# Side-chain preferences of a minibinder against MobB

The target is molybdopterin-guanine dinucleotide biosynthesis protein MobB from Halobacteria.

Target sequence: MKVIGVAGPSDSGKTTSVAALAGRLRERGTVATVKHLTHEPDVDTEGKDTARHRAGGAAHTVGLTDEGTWFATGEGRTLADVLGEFSRTYDYAIVEGFSGSDLPKVVLGDRAVEPPIVARAANASDLDVEEVLRAVETLPKYEP

Starting binder sequence: MYSFLLEGREFEIDVDSVDDPAFIDAVADALARNGLRSNFAAAAPLGPDEALVHLISESGRWYEFNIRRRRPRR

Predicted structure:
Amino acid sequence: MKVIGVAGPSDSGKTTSVAALAGRLRERGTVATVKHLTHEPDVDTEGKDTARHRAGGAAHTVGLTDEGTWFATGEGRTLADVLGEFSRTYDYAIVEGFSGSDLPKVVLGDRAVEPPIVARAANASDLDVEEVLRAVETLPKYEP
Amino acid sequence: MYSFLLEGREFEIDVDSVDDPAFIDAVADALARNGLRSNFAAAAPLGPDEALVHLISESGRWYEFNIRRRRPRR
């Protein structure tokens, strides 16, 4: 599986760039997407209260319906665990955010981010998507 | 319209396909409106109208579920 990150400030067009890359990579193989969700100003509900309201009591709960919907839950999973699971099935993964990771990444804007950097553009409209697609194919396969 | 089940609750999101760029945000929003805020979410296709979703909540719990298009018109 080839993994490419997209980093930049929240209004730099990260989601637009991810959508463009994903649309092009889907022409070549199966694509998983990962997004780092900003938990800025969540002051009206704490995580403990949220967990308490929805927790049925079990650390590993499994549910299945007659219509084929299911869920599972537990603790102790990371980005690396999720990518490791995807690497068995999918050809590409695009990771939006995680600018502090060591993943190869496209950087939008002038923000300092952790290398390696595959490409940089001021915003989504300035990004050379064809250059990024070529670079993605040269990346080593993701290893957990 | 897509739907999923989490901890005995059914959720619906209004997106056109599992490939919609708003897909992850729509899932996270539906859960946040119901008291589950997430640190990250991931989506991977399971079929033309079905996706696997992984979430890690702000409390550190992980969730994994399928999300499916609602039953087609007859």
């Amino acid at each position: 599986m080839k993994v490419i990150g997209v980093a930049g400030p929240s209004d730099s067009g990260k989601t637009t760039s991810v959508a463009a890359l994903a649309g092009r990579l889907r022409e070549r193989g199966t694509v998983a997407t990962v997004k780092h969700l900003t938990h800025e100003p969540d002051v009206d509900t704490e995580g403990k209260d949220t967990a308490r309201h929805r927790a049925g009591g079990a650390a590993h709960t499994v549910g299945l319906t007659d219509e084929g919907t299911w869920f599972a839950t537990g603790e102790g999973r990371t980005l690396a665990d999720v990518l490791g699971e995807f690497s068995r099935t999918y050809d590409y993964a695009i990771v939006e955010g995680f600018s502090g990771s060591d993943l190869p990444k496209v950087v939008l804007g002038d923000r300092a981010v952790e290398p390696p950097i595959v490409a940089r553009a001021a915003n989504a409209s300035d990004l050379d998507v064809e250059e990024v697609l070529r670079a993605v194919e040269t990346l080593p396969k993701y290893e957990p | 319209m897509y739907s999923f089940l989490l901890e005995g609750r059914e959720f619906e999101i209004d997106v056109d396909s599992v490939d919609d760029p708003a897909f992850i945000d729509a899932v996270a929003d539906a859960l946040a409106r119901n008291g589950l805020r997430s640190n990250f979410a991931a989506a991977a296709p399971l079929g033309p109208d079905e996706a696997l979703v992984h979430l890690i909540s702000e409390s550190g719990r992980w969730y994994e579920f399928n999300i499916r298009r609602r039953r087609p018109r007859r």

All structures described here, and every gain or loss in binding, are computational predictions that no measurement has confirmed.

## Strand 3 and the region of helix 1

The first trial is p.Pro45His, in binder strand 3, where the proline rests against target Tyr90 and hydrogen-bonds to it through the backbone. The variant ranks worse than its parent sequence, here the starting design. No reliable model of the complex emerges, but the compact proline ring probably fits against the tyrosine better than a larger, more polar imidazole.

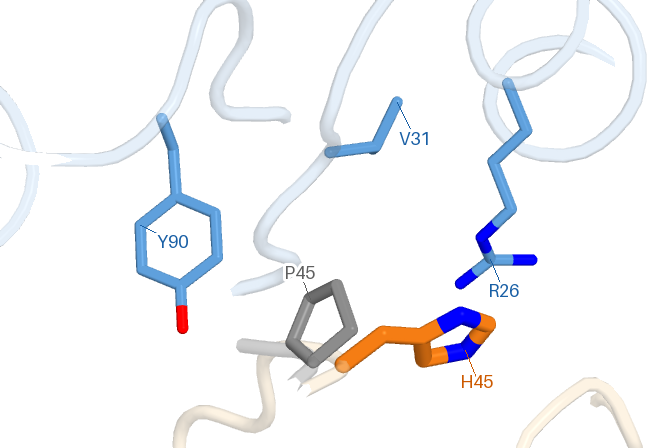
The p.Pro45His site with target Arg26, Val31 and Tyr90, showing the old side chain in gray, the new one in orange and target residues in blue. Only one of the repeated predictions is pictured each time, with dashes for its possible hydrogen bonds; only those that persist from model to model count as bonds in the text.

In binder helix 1, p.Asp25Glu lengthens a side chain that forms a salt bridge with target Lys35. The ranking is essentially unchanged, and the parent sequence stays. Glutamate keeps the bridge and also lies against the lysine, while binder Glu10 comes near the like-charged target Glu67. Either acid seems able to serve Lys35.

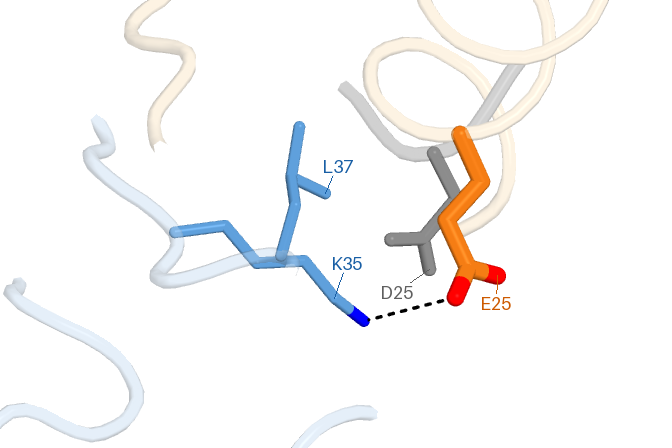
Close-up of p.Asp25Glu with target Lys35 and Leu37.

The substitution p.Ala44Glu alters a strand 3 residue whose methyl group nestles among target Ala32, Phe86 and Tyr90. This design ranks far worse, and its position on the target is uncertain. A long, charged side chain presumably cannot be accommodated in so close and nonpolar a setting.

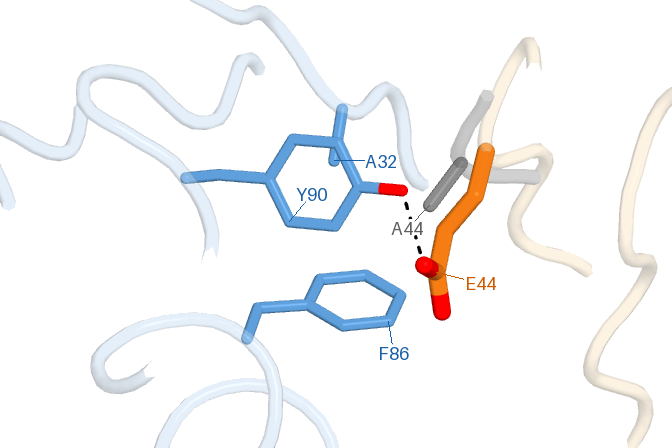
Position 44 in p.Ala44Glu, with target Ala32, Phe86 and Tyr90.

With p.Ala44Arg, the same alanine, still packed against target Ala32, Phe86 and Tyr90, gives way to a positive residue. It too ranks far worse and yields no dependable complex. Since both charges fare badly, bulk or the burial of any charge is a likelier cause than a particular repulsion.

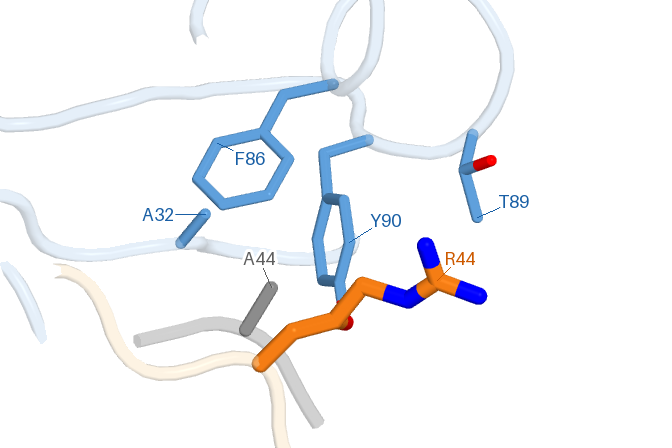
The p.Ala44Arg substitution beside target Ala32, Phe86, Thr89 and Tyr90.

Earlier in strand 3, p.Ala41Asp replaces a residue that meets the target only by backbone hydrogen bonding with Lys35. The result ranks far worse. The binding arrangement cannot be predicted with confidence, so any explanation is tentative. Aspartate is a poor strand former, and its short, charged side chain may disturb the pairing of binder and target strands.

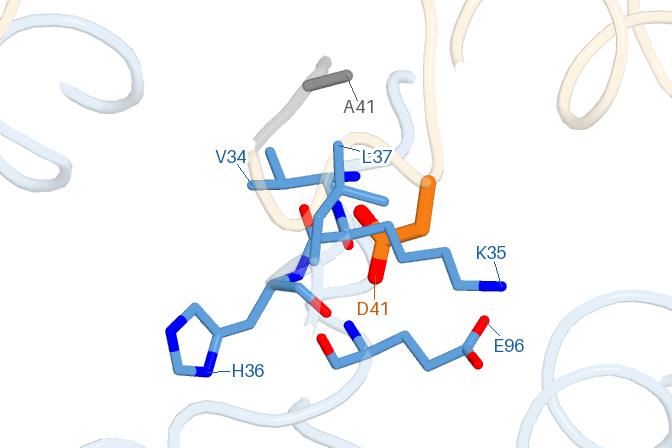
The p.Ala41Asp variant laid onto the earlier design's pose, with target Val34, Lys35, His36, Leu37 and Glu96.

The next trial, p.Pro21Thr, falls in the binder loop before helix 1, where the proline touches target Ala19. It ranks level with the parent sequence and is not adopted. Threonine contacts target Thr33 instead, which binder Ile24 lets go. Binder Asp19 trades its packing and salt bridge with target Arg26 for a backbone hydrogen bond, binder Ala28 reaches target Leu37, and binder Asn39 hydrogen-bonds to target His36. These gains and losses appear to cancel.

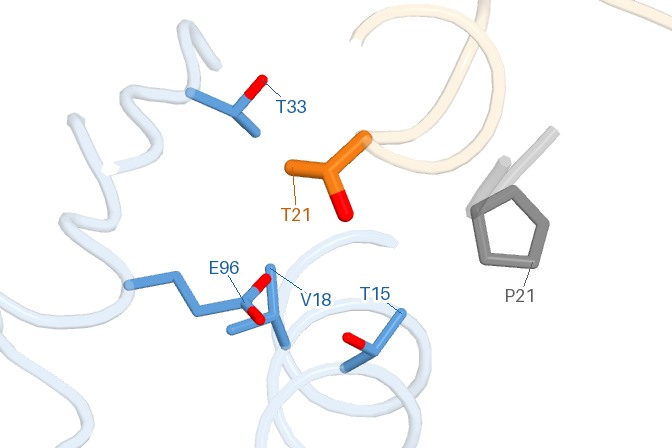
The p.Pro21Thr site, with the old binder laid onto the new pose and target Thr15, Val18, Thr33 and Glu96 drawn.

## Strands 5, 3 and 1

Binder Trp62, in strand 5, lies across target Ala72 to Glu75 and against Arg77, with hydrogen bonds to Thr73, Gly74 and Glu75. The substitution p.Trp62Leu ranks worse. The modelled complex is too uncertain to show new contacts, but leucine probably cannot cover the surface spanned by the flat indole, and its side chain has no hydrogen-bond donor.

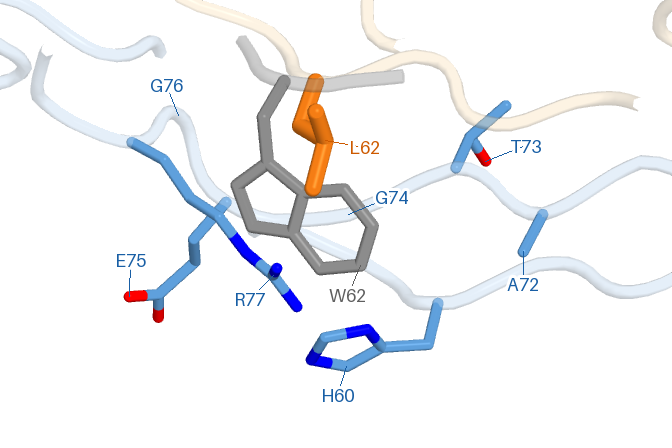
Close-up of p.Trp62Leu with target His60 and Ala72 through Arg77.

Returning to strand 3, p.Ala44Asp puts a shorter acid where the methyl group meets target Ala32, Phe86 and Tyr90. The design ranks far worse, again without a trustworthy placement. Even aspartate is larger than alanine, so crowding and buried charge both remain plausible.

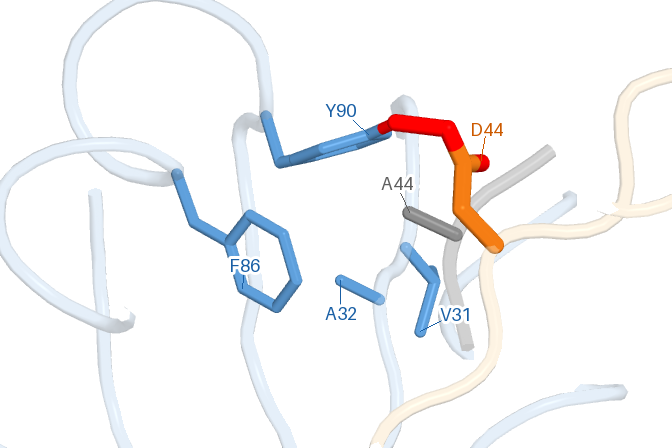
The p.Ala44Asp site with target Val31, Ala32, Phe86 and Tyr90.

In binder strand 1, p.Leu6Val shortens a side chain that packs against target Phe71. This variant ranks better and becomes the parent sequence. Valine only grazes Phe71, while binder Phe40 picks up a contact with target His36. The local contacts do not explain the gain, although valine's preference for strands may help the binder hold its shape.

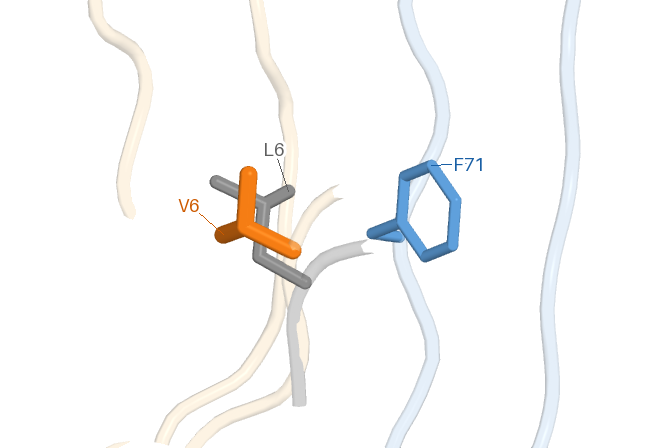
The p.Leu6Val substitution next to target Phe71.

On this background, p.Ala41Ile enlarges the strand 3 residue whose backbone pairs with target Lys35. It ranks better, and the new parent sequence carries p.Leu6Val/p.Ala41Ile. Isoleucine preserves the pairing and adds packing against target Leu37, though binder Asp25 no longer packs on Lys35. Set beside the aspartate result, this suggests that position 41 has room to spare and prefers a nonpolar, strand-forming residue.

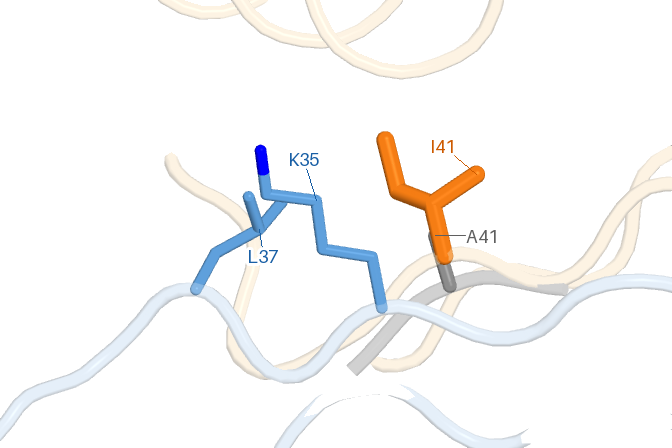
Close-up of p.Ala41Ile with target Lys35 and Leu37.

## Around target Trp70 and the Ala32–Lys35 strand

The substitution p.Leu52Ile moves the branch point of a side chain in binder strand 4 that leans on target Trp70. Despite the conserved size, the design ranks far worse. Isoleucine still touches Trp70, but binder Ala44 loses target Ala32 and binder Pro45 stops packing on target Tyr90, to which Ala44 now makes a backbone hydrogen bond. Branching nearer the backbone may nudge the adjacent strand 3 out of its close fit.

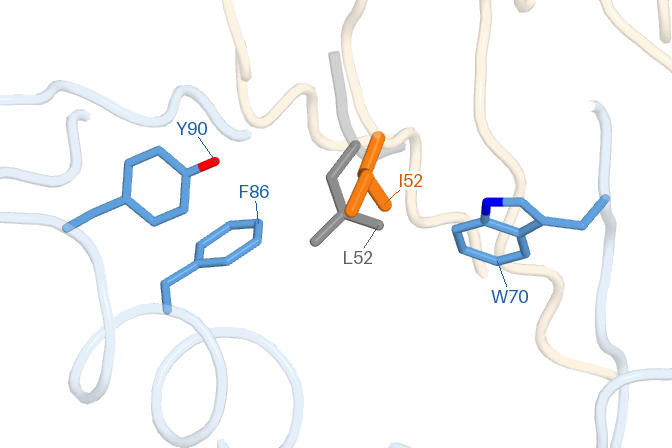
The p.Leu52Ile site with target Trp70, Phe86 and Tyr90.

In strand 5, p.Glu64Asn changes a binder residue that packs on target Trp70, pairs with the Ala72 backbone and forms a salt bridge with Arg77. The variant ranks far worse, with no convincing model of the bound state. Asparagine is neutral and shorter, so it gives up the salt bridge and probably some of the packing. It is also less suited to a strand.

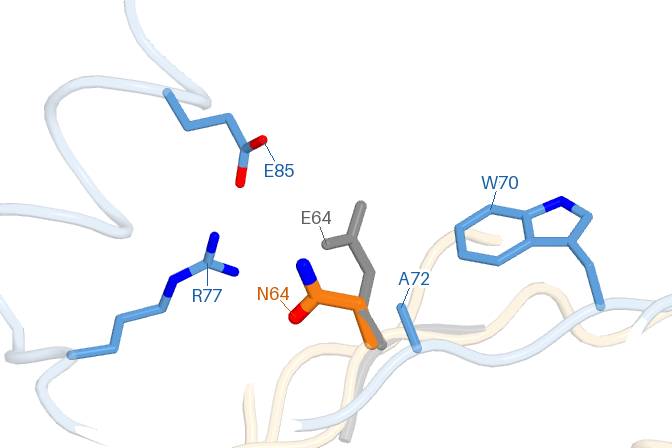
Close-up of p.Glu64Asn with target Trp70, Ala72, Arg77 and Glu85.

The trial p.Ala44Met introduces a flexible, nonpolar side chain at the binder's contact with target Ala32, Phe86 and Tyr90. Methionine ranks far worse and leaves the docking unresolved. Because it carries no charge, the simplest explanation for all the replacements at this position is a lack of space.

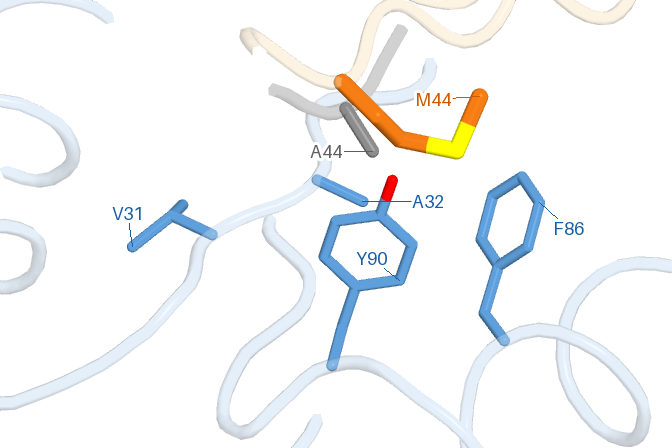
The p.Ala44Met substitution among target Val31, Ala32, Phe86 and Tyr90.

Binder Ile24 extends from helix 1 onto target Thr33 and Lys35, and p.Ile24Phe makes it aromatic. This design ranks far worse than the parent sequence. The ring touches Thr33, Val34 and Lys35, but binder Pro21 parts from target Ala19 and binder Glu7 from target Phe71. The bulkier residue may prop the helix away from the target, at a cost to contacts elsewhere.

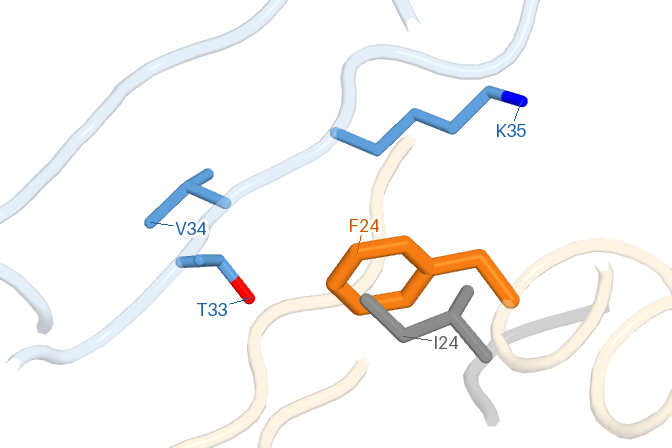
Close-up of p.Ile24Phe with target Thr33, Val34 and Lys35.

## The ends of strand 3 and the Asp19 loop

At the start of binder strand 3, p.Asn39Glu replaces a residue that pairs with the backbone of target Leu37 and Thr38 and packs against Thr38. The substitution ranks better and joins the parent sequence. Glutamate retains these contacts and forms a salt bridge with target Arg52, while the backbone of binder Ser59 gains a hydrogen bond to target Arg54. The added reach and negative charge probably account for the improvement, as they engage the arginine without disturbing the strand pairing.

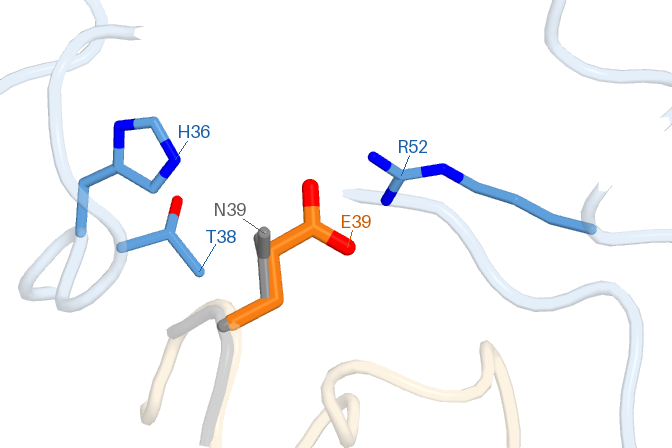
The p.Asn39Glu site with target His36, Thr38 and Arg52.

The loop substitution p.Asp19Tyr alters a binder residue that both packs on target Arg26 and makes a salt bridge with it. Tyrosine ranks far worse. It keeps the packing but not the bridge. Binder Ile24, Ala44 and Pro45 lose their packing on target Val34, Ala32 and Tyr90, respectively, while Ala44 gains a backbone hydrogen bond to Tyr90 and binder Trp62 reaches target His60. Since p.Pro21Thr gave up the same bridge without penalty, the ring's bulk and the wider shift may matter as much as the missing charge.

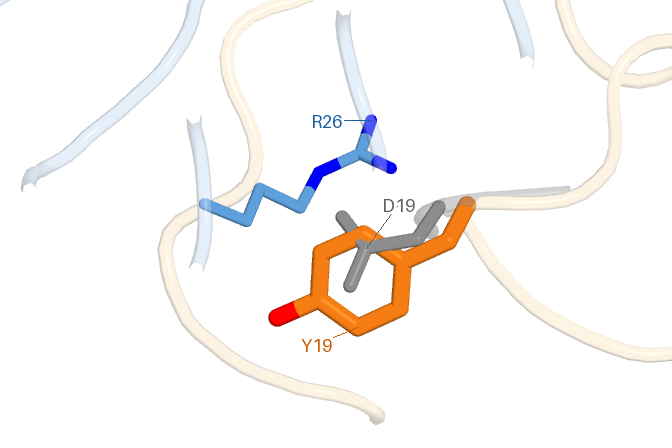
Close-up of p.Asp19Tyr with target Arg26.

With p.Pro45Tyr, an aromatic residue replaces the strand 3 proline that packs against and hydrogen-bonds to target Tyr90. The variant ranks far worse and is set aside. The new ring lies against target Arg26, and both interactions with Tyr90 disappear. Binder Ile24 also loses target Thr33 and Val34, and binder Ser59 its bond to target Arg54. As with histidine, a larger ring seems unable to reproduce proline's fit.

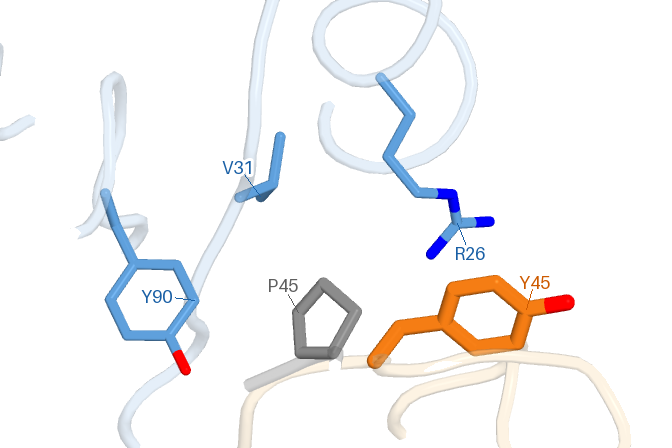
The p.Pro45Tyr site with target Arg26, Val31 and Tyr90.

## The interface as a whole

The best design carries p.Leu6Val/p.Asn39Glu/p.Ala41Ile. It ranks far better than the starting design, and its interface is predicted with confidence.

Final binder sequence: MYSFLVEGREFEIDVDSVDDPAFIDAVADALARNGLRSEFIAAAPLGPDEALVHLISESGRWYEFNIRRRRPRR

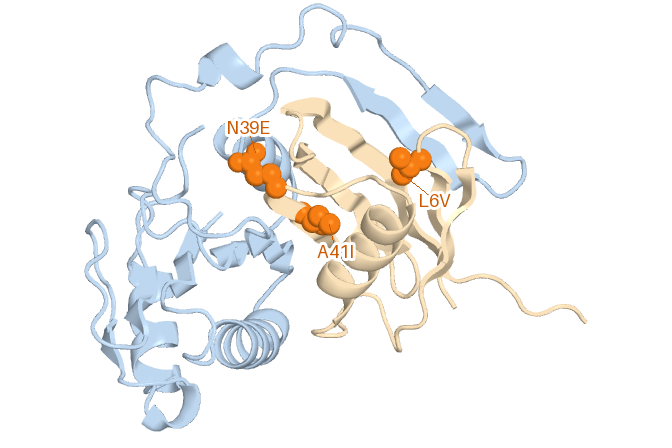
The final complex, with the target in pale blue, the binder in pale orange and side chains that differ from the start as orange spheres.

The predictions favor a binder that pairs with two target strands: strand 3 along target Thr33 to Thr38, and strand 5 along target Trp70 to Gly74. On strand 3, they favor glutamate at position 39 for target Arg52, isoleucine at 41 for Leu37, alanine at 44 in the tight space by Ala32, Phe86 and Tyr90, and proline at 45. On strand 5, they favor the broad ring of Trp62 and the long acid Glu64, both contacting target Arg77. Binder Phe40, Ala42, His54 and Asn66 also carry the modelled interface, although none was varied.

Around these strands, the preferred binder residues are valine at 6, aspartate at 19, isoleucine at 24 and leucine at 52. Position 25 accepts either acid opposite target Lys35, and position 21 accepts proline or threonine. The predictions argue against enlarging Ala44, placing aromatic rings at 19, 24 or 45, putting aspartate at 41, shortening Trp62 or Glu64, and treating isoleucine as interchangeable with Leu52. Predicted binding is best served by side chains that reach a nearby partner while leaving the strand pairing and the close fit around target Tyr90 intact.